# Designing a minibinder against CheW

An isoleucine on a strand of CheW, a bacterial chemotaxis protein, meets all three helices of the starting design, a 73-residue minibinder. It offers both a hydrophobic side chain for packing and a backbone for hydrogen bonding. All structures and binding effects here are computed rather than measured, and may be mistaken.

Target sequence: MEEYQLVVFRLGKEEYGVDIAKVQEIVRIQEITRIPQAPSFVEGIVNLRGKIIPIVDLKKRFNLEGEEVSERDKRVIVVNVSNQTIGIVVDSVSEIIRISREDIEPPPPIVAGIEAAYIEGVGKIDKRLIILLNIEKILTEKEKEEIKALKVS

Starting binder: MSKELAEEAIRLANDVIEAIRERDPGSYENRKRAALRLFDFVDKHDLDKYAGQHGPRFDEAIKMYRIFKGIYQ

Structure prediction before any mutation:
């Protein structure tokens, strides 16, 4: 039986998951160094144990609305995307769950205001709907080049 | 850092992995409890700084520590 182990997080009122195999670590919000002329979805960079990590705000990336959340609850999920390490800012992280592949359905064309291209599937567990992100596709090739071009000059 | 400390961290990380696989009715609390044991041990002995120095099994244990500490702290 094939399974996913998902880190479950929130953006606004919706729950999302990312495959734990793509996650390197999870940290609290740090001071972000802004990059002039960065794309609107890029918060900037942080220095994590000597490694410079670009920070992406998923609510901005997906144009999601939502209430302000406490900085204390926010997290950065550090993920590996196409041999790049990036941090994604989320409103909170709640748990890790196991979900059977059989309980994951293909995404509709748009779910939670997000295009299906960014979604691996939609999982149902215990009356919860969890939107499984395709972390390898949250940045287009153009956006990956834009992030590379934003390295500290 | 001693070999004994590295092996204990590895064992505690394996406990977390097994807790993730369990389907019993308390699985959230079981996962949290296993994670707490792992990061309390890693913090107590300051093991995070030895990442990359004691082989891939230890590195995986430190990765689990870094993920779960961010969730439950």
């Amino acid at each position: 039986m094939e399974e996913y182990q998902l880190v479950v997080f929130r953006l606004g009122k919706e729950e999302y998951g990312v495959d734990i195999a793509k996650v390197q670590e999870i940290v609290r919000i740090q001071e972000i160094t802004r990059i002039p002329q960065a794309p609107s979805f890029v918060e900037g960079i942080v220095n994590l144990r000597g490694k410079i990590i670009p920070i992406v705000d998923l609510k901005k990336r997906f144009n999601l609305e939502g209430e302000e959340v406490s900085e204390r609850d926010k997290r950065v999920i550090v993920v590996n995307v196409s041999n790049q390490t990036i941090g994604i800012v989320v409103d909170s992280v709640s748990e890790i769950i196991r979900i059977s592949r059989e309980d994951i359905e293909p995404p509709p064309p748009i779910v939670a205001g997000i295009e299906a291209a960014y979604i691996e599937g939609v999982g149902k567990i215990d009356k919860r709907l969890i939107i499984l992100l395709n972390i390898e596709k949250i940045l287009t090739e153009k956006e990956k080049e834009e992030i590379k071009a934003l390295k500290v000059s | 850092m001693s070999k004994e400390l590295a092996e204990e961290a590895i064992r505690l990380a394996n406990d977390v992995i097994e807790a993730i696989r369990e389907r019993d009715p308390g699985s959230y609390e079981n996962r949290k409890r296993a994670a707490l044991r792992l990061f309390d041990f890693v913090d107590k002995h300051d093991l995070d700084k030895y990442a990359g120095q004691h082989g891939p099994r230890f590195d995986e244990a430190i990765k689990m520590y870094r993920i779960f500490k961010g969730i439950y702290q």

That isoleucine is target Ile96. Binder Ile20 and Phe68 rest against it, while binder Arg31 hydrogen-bonds to its backbone and forms a salt bridge with target Glu95. Binder helix 3 also runs along target residues 23 to 26. Each trial modifies the template, meaning the best design so far.

## Helix 3 and the binder's loops

Trial 1 changes binder arginine 66 to glutamate and phenylalanine 68 to proline. It would seem that the pair leaves predicted affinity far lower. In the template, Arg66 lies against target Glu25 and Arg49 and shares a backbone hydrogen bond with target Ile26, while Phe68 covers target Ile96. The variant cannot be placed reliably. Proline may disrupt helix 3, and glutamate may repel Glu25, but their effects cannot be separated.

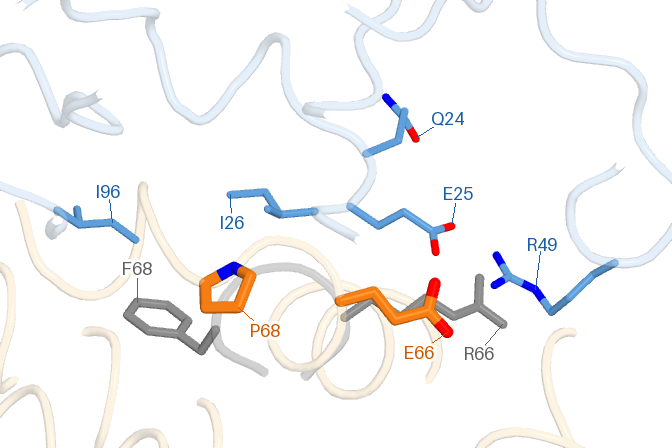
Arginine 66 to glutamate and phenylalanine 68 to proline are overlaid on the template's pose, with old side chains gray, new ones orange, and target residues, including Glu25, Arg49 and Ile96, blue. Here and below, any dashes link polar atoms that lie close in one sampled model; the discussion ignores those that don't recur across predictions.

Once trial 2 changes glutamate 22 to phenylalanine and glutamine 73 to phenylalanine, the modelled interaction stays about as strong. Position 22 gives up only a glancing contact with target Arg98, and position 73 keeps its backbone hydrogen bond to target Arg28. Contacts shift around target Gln5 and Arg98 without evident net effect. The template stays, as it does after every tie.

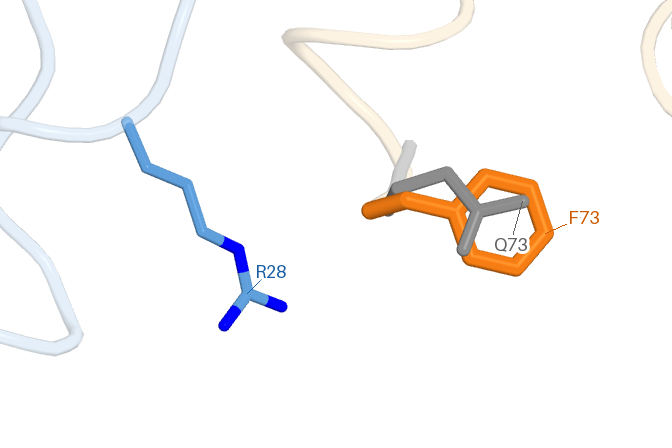
Glutamine 73 to phenylalanine is shown beside target Arg28.

In trial 3, predicted binding after changing glutamate 22 to valine is on par with the template. Valine makes no lasting target contact, and the glutamate had little to lose. Elsewhere, binder Lys63 gains a hydrogen bond to the backbone of target Val23.

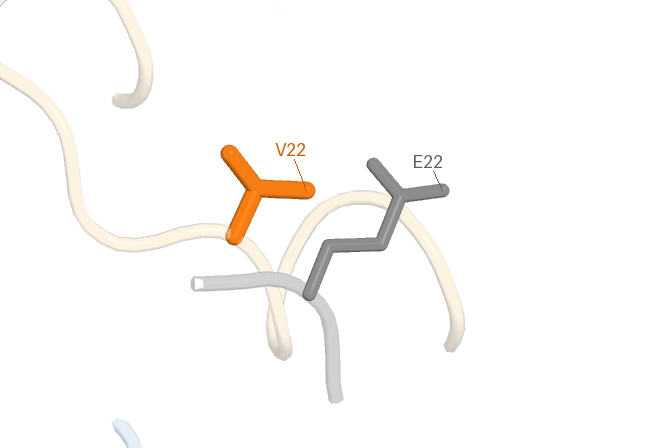
Glutamate 22 to valine is shown with no target residue close enough to draw.

## Helix 3 beside target Gln24

Trial 4, lysine 63 to arginine, gives a binder predicted to be tighter. Lysine rests against target Gln24. Arginine keeps that contact and hydrogen-bonds to the backbones of target Ile20 and Val23, although binder Ile67 loses touch with Gln24. The broad guanidinium group has several donors, which probably lets it bridge backbone carbonyls better than lysine's single amine. Arg63 enters the template.

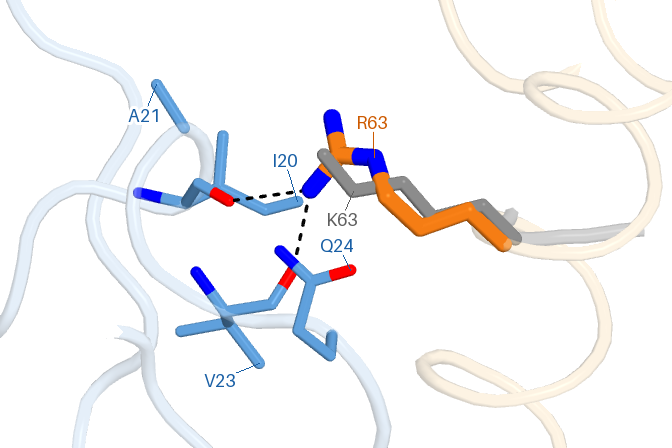
Lysine 63 to arginine is shown with target Ile20, Ala21, Val23 and Gln24.

## Around target Gln5, Ile96 and Arg98

Trial 5 changes binder isoleucine 20 to leucine, which seems to leave computed affinity where it was. From helix 1, either side chain fits against target Gln5 and Ile96. This spot apparently accepts either branching pattern in a hydrophobic residue of this size.

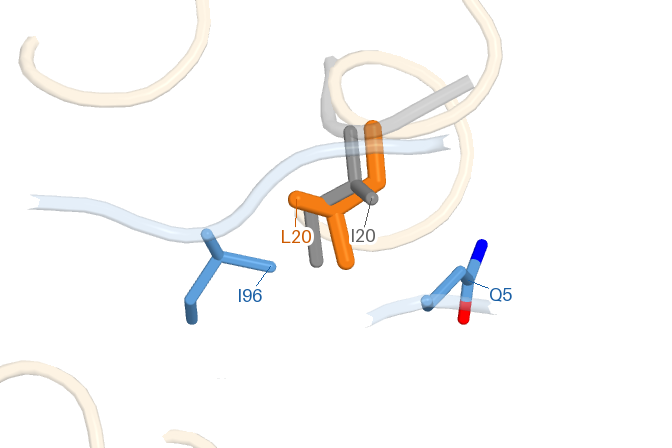
Binder isoleucine 20 to leucine is shown with target Gln5 and Ile96.

Once trial 6 changes arginine 21 to lysine and glutamate 22 to arginine, predicted binding is preserved. Position 21 hydrogen-bonds to target Arg98 through its backbone, which lysine retains while adding some packing there. Position 22 has no regular partner before or after.

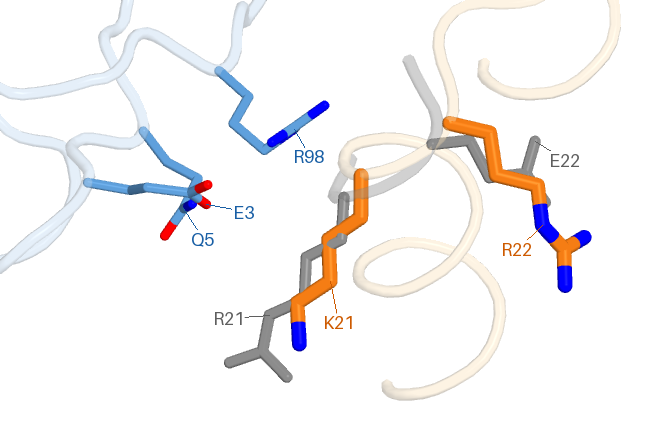
Arginine 21 to lysine and glutamate 22 to arginine are shown with target Glu3, Gln5 and Arg98.

In trial 7, expected binding after changing glutamate 29 to lysine matches the template. Neither side chain engages the target from this helix 2 position, which may be why reversing the charge matters so little.

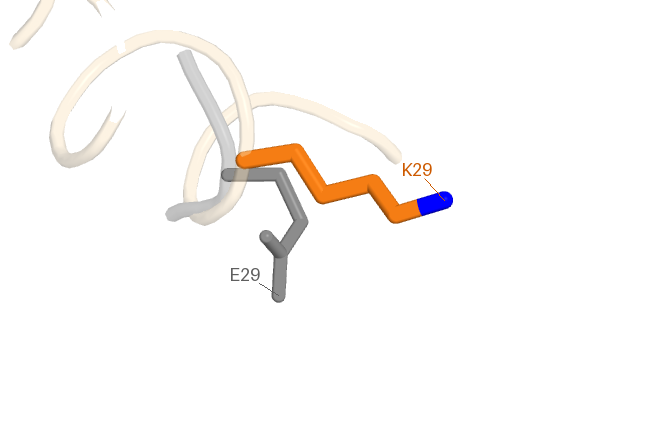
Glutamate 29 to lysine is shown with no target residue in drawing range.

Trial 8 changes isoleucine 17 to glutamine and phenylalanine 68 to threonine, and the prediction is a tighter binder. On helix 1, Ile17 has no consistent target contact, whereas the amide-bearing Gln17 hydrogen-bonds to target Gln5. On helix 3, the smaller Thr68 only grazes target Ile96, where phenylalanine packed, and binder Ile71 gains contact with target Glu95. The benefit could come from the new bond, from helix 3 settling differently, or from both. The two replacements enter the template together.

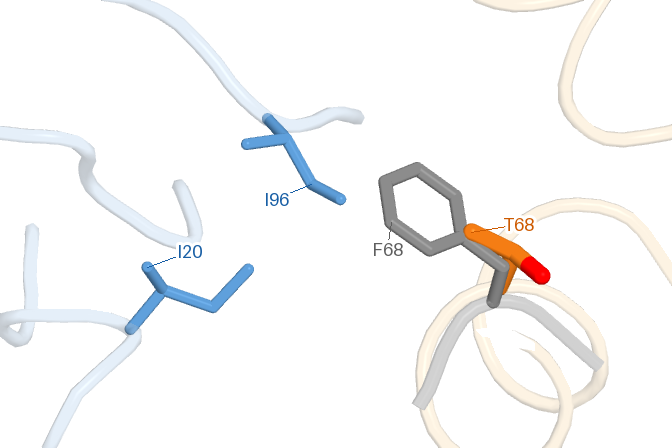
Phenylalanine 68 to threonine is shown with target Ile20 and Ile96.

## The edges near target Arg98 and Arg28

Trial 9 changes glutamate 22 to arginine alone, apparently leaving predicted affinity unchanged. Only a faint contact with target Arg98 disappears, suggesting that these opposite charges were not forming a useful pair.

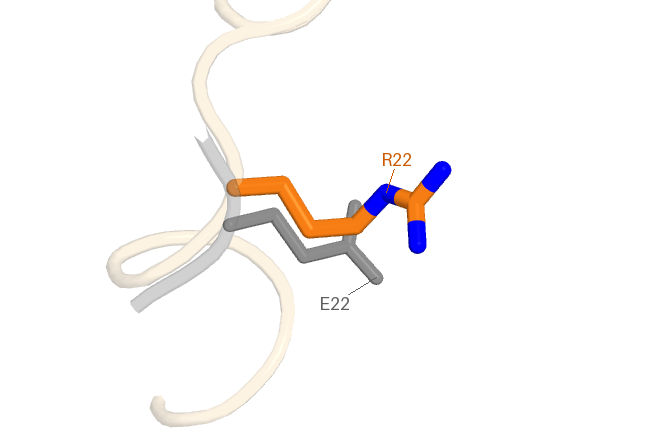
Glutamate 22 to arginine is shown with no target residue near enough to include.

Once trial 10 changes arginine 21 to lysine alone, modelled binding holds level. The backbone bond to target Arg98 persists, lysine leans against that residue, and binder Arg23 gains a hydrogen bond to its backbone. Added contacts need not improve a design.

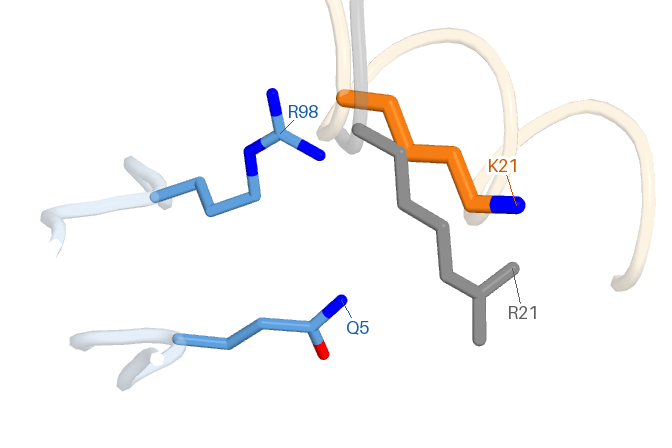
Arginine 21 to lysine is shown with target Gln5 and Arg98.

In trial 11, predicted binding after changing glutamine 73 to tryptophan is comparable to the template's. The binder's terminal residue still holds target Arg28 through its backbone, so the large ring seems to add nothing.

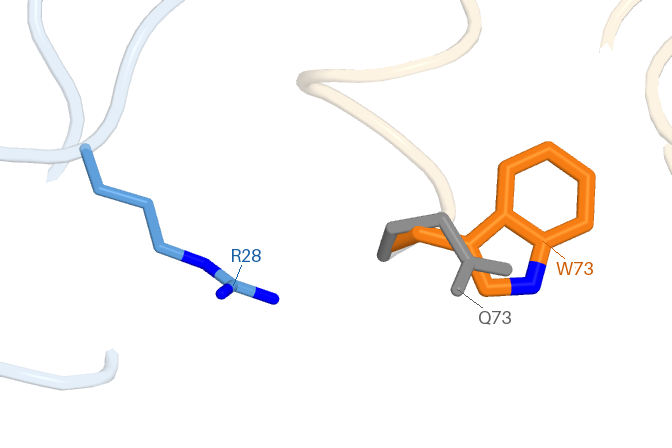
Glutamine 73 to tryptophan is shown beside target Arg28.

Trial 12 changes glutamate 22 to arginine and aspartate 24 to lysine, and the binder is expected to be about as tight. Of the old pair, only Glu22 brushes the target, and neither new residue finds a steady partner. This loop appears to tolerate a substantial swing toward positive charge.

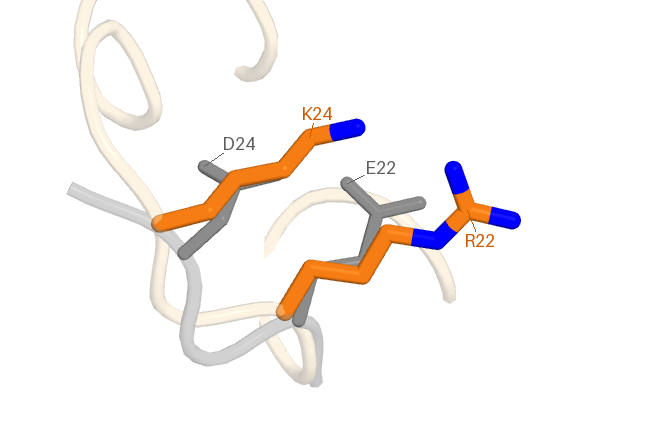
Glutamate 22 to arginine and aspartate 24 to lysine are shown with no target residue close enough to draw.

## The contact face of helix 3

Trial 13 changes arginine 63 to tyrosine, which would seem to leave predicted affinity far lower. Yet tyrosine still hydrogen-bonds to the backbones of target Ile20 and Val23, and packs against target Ile20 as well as Gln24. Farther away, binder Ile20 loses target Gln5 and binder Arg21 loses its bond to target Arg98, but trial 2 tolerates those same losses. The contacts therefore do not explain the size of the drop. Perhaps a rigid, neutral ring suits these carbonyls less well than a flexible, positive side chain.

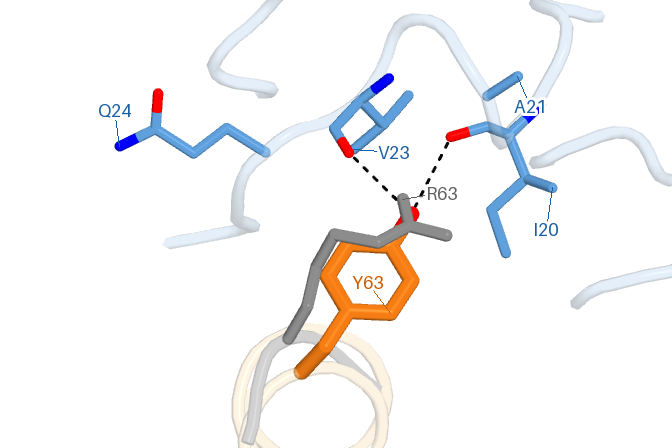
Arginine 63 to tyrosine is shown with target Ile20, Ala21, Val23 and Gln24.

Once trial 14 changes arginine 66 to tyrosine and glutamine 73 to tyrosine, the modelled interaction is weakened. Tyr66 still touches target Glu25 and Arg49 and removes a positive charge beside the latter, but the backbone hydrogen bond with target Ile26 is lost. Tyr73 keeps its bond to target Arg28. Since position 73 accepts other aromatic residues, position 66 is the likelier cause, though no trial isolates it.

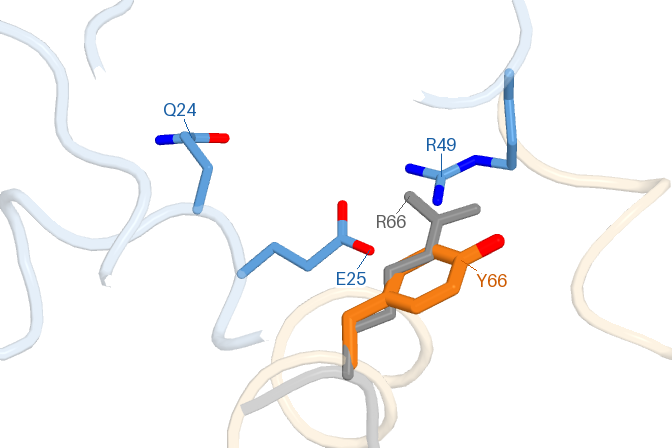
Arginine 66 to tyrosine is shown with target Gln24, Glu25 and Arg49.

In trial 15, predicted binding after changing isoleucine 71 to tyrosine is worse than the template's. Isoleucine nestles among target Ile26, Val93, Glu95 and Ile96. Tyrosine gains packing and a hydrogen bond at target Ser94 but loses Ile26, while binder Tyr28 loses Glu95. The new polar contact probably cannot repay the loss of a compact hydrophobic fit between the strands. None of these tyrosine replacements is kept.

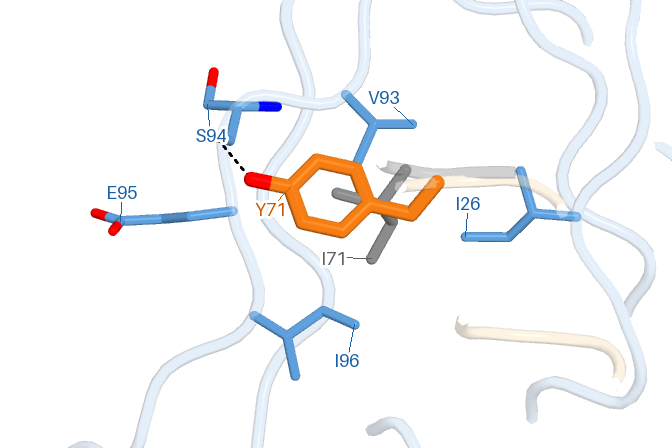
Isoleucine 71 to tyrosine is shown with target Val93, Ser94, Glu95 and Ile96.

## Helix 2 and its link to helix 1

Trial 16, phenylalanine 39 to isoleucine, yields a binder computed to be tighter. Neither residue makes sustained contact with the target, so the interface offers no direct explanation. A change in how helix 2 packs within the binder is one possibility. Ile39 joins the template.

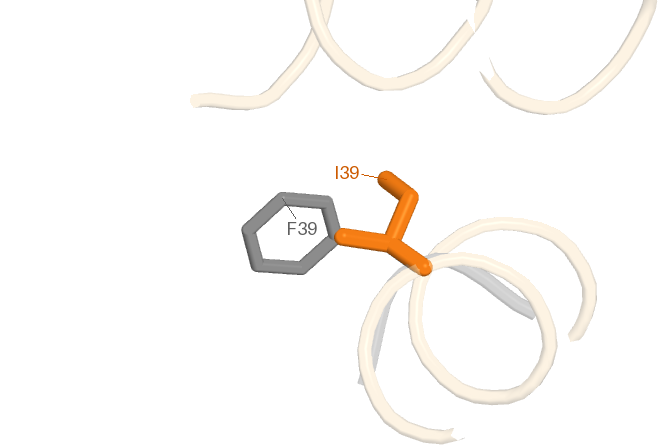
Phenylalanine 39 to isoleucine is shown with no target residue in drawing range.

Trial 17 changes binder tyrosine 28 to arginine, seemingly leaving predicted affinity where it was. Arginine preserves the packing against target Glu95 and adds a salt bridge. Binder Arg31 already pairs with that glutamate, so another positive partner may bring little.

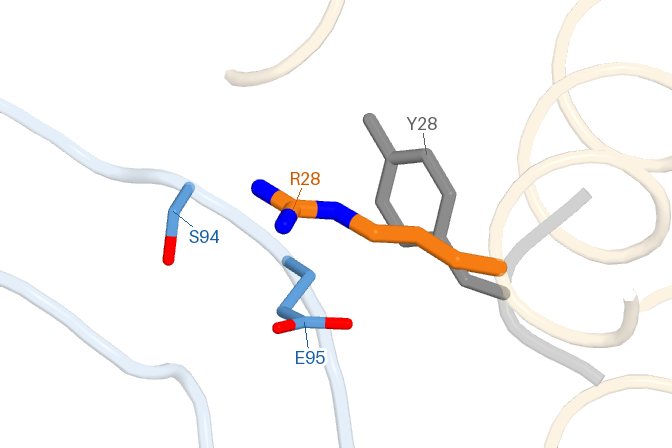
Binder tyrosine 28 to arginine is shown with target Ser94 and Glu95.

Once trial 18 changes arginine 21 to leucine and glutamate 22 to arginine, computed binding is maintained. Even a hydrophobic residue at position 21 keeps the backbone bond to target Arg98, which binder Arg22 merely skims.

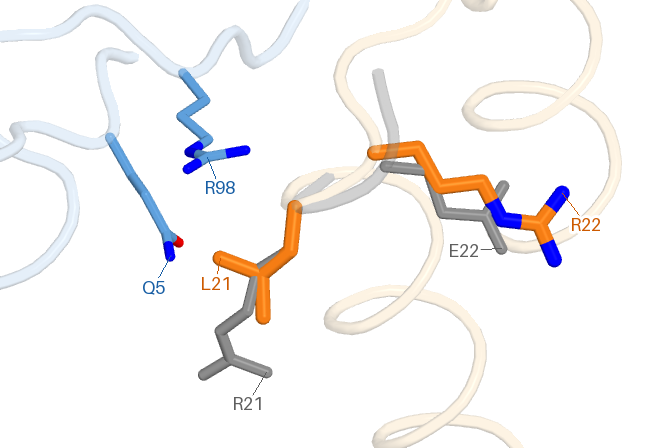
Arginine 21 to leucine and glutamate 22 to arginine are shown with target Gln5 and Arg98.

In trial 19, expected binding after changing proline 25 to lysine is level with the template. Neither residue holds a target contact, and the loop does not appear to need proline's rigidity.

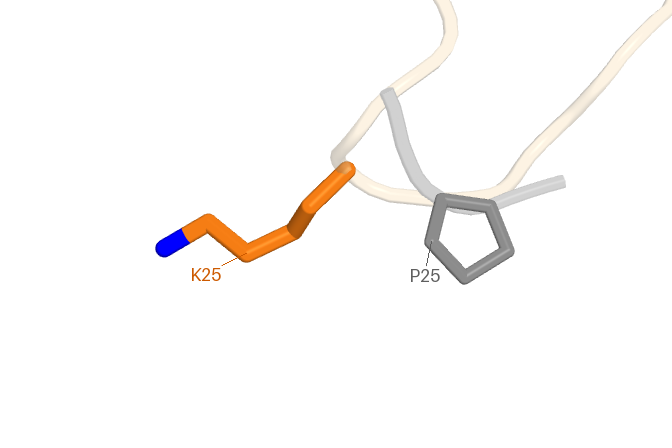
Proline 25 to lysine is shown with no target residue near enough to include.

## The whole interface

The best design comes from trial 16 and is predicted to bind far better than the start, with a confidently modelled interface. It carries lysine 63 to arginine, isoleucine 17 to glutamine, phenylalanine 68 to threonine and phenylalanine 39 to isoleucine.

Final binder: MSKELAEEAIRLANDVQEAIRERDPGSYENRKRAALRLIDFVDKHDLDKYAGQHGPRFDEAIRMYRITKGIYQ

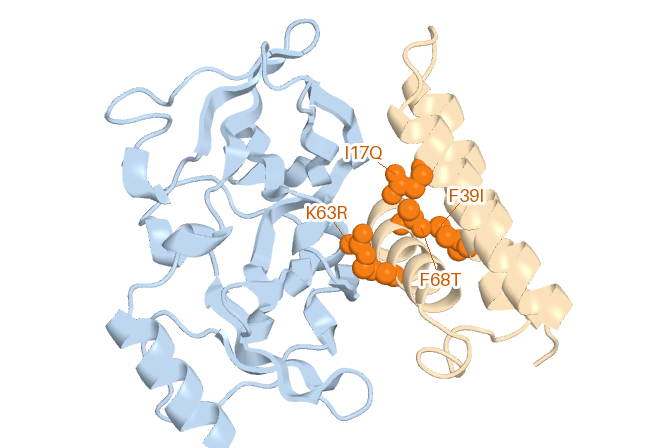
The final complex is shown with CheW pale blue, the binder pale orange, and side chains that differ from the start as orange spheres.

The predictions favor aliphatic side chains over CheW's hydrophobic patch. Binder Ile71 spans target Ile26, Val93 and Ile96, and either isoleucine or leucine serves at binder position 20. Binder Ile67 covers target Ile20, Val23 and Ile26, with binder Met64 also against Ile20, though neither is varied here.

Around this patch, they favor hydrogen bonds to the target's exposed backbone. Arginine is the preferred residue of those tried at binder position 63. Binder Arg66 retains backbone pairing with target Ile26, and the untested Arg31 engages target Glu95 and Ile96. Binder Gln17 and Thr68 are supported as a pair, and Ile39 is favored without any steady target contact.

Binder positions 21 and 73, which bond through their backbones, accept varied side chains, and positions 22, 24, 25, 28 and 29 tolerate the replacements tried. The predictions argue against tyrosine at 63 or 71, tyrosines at 66 and 73 together, and glutamate at 66 combined with proline at 68 within helix 3.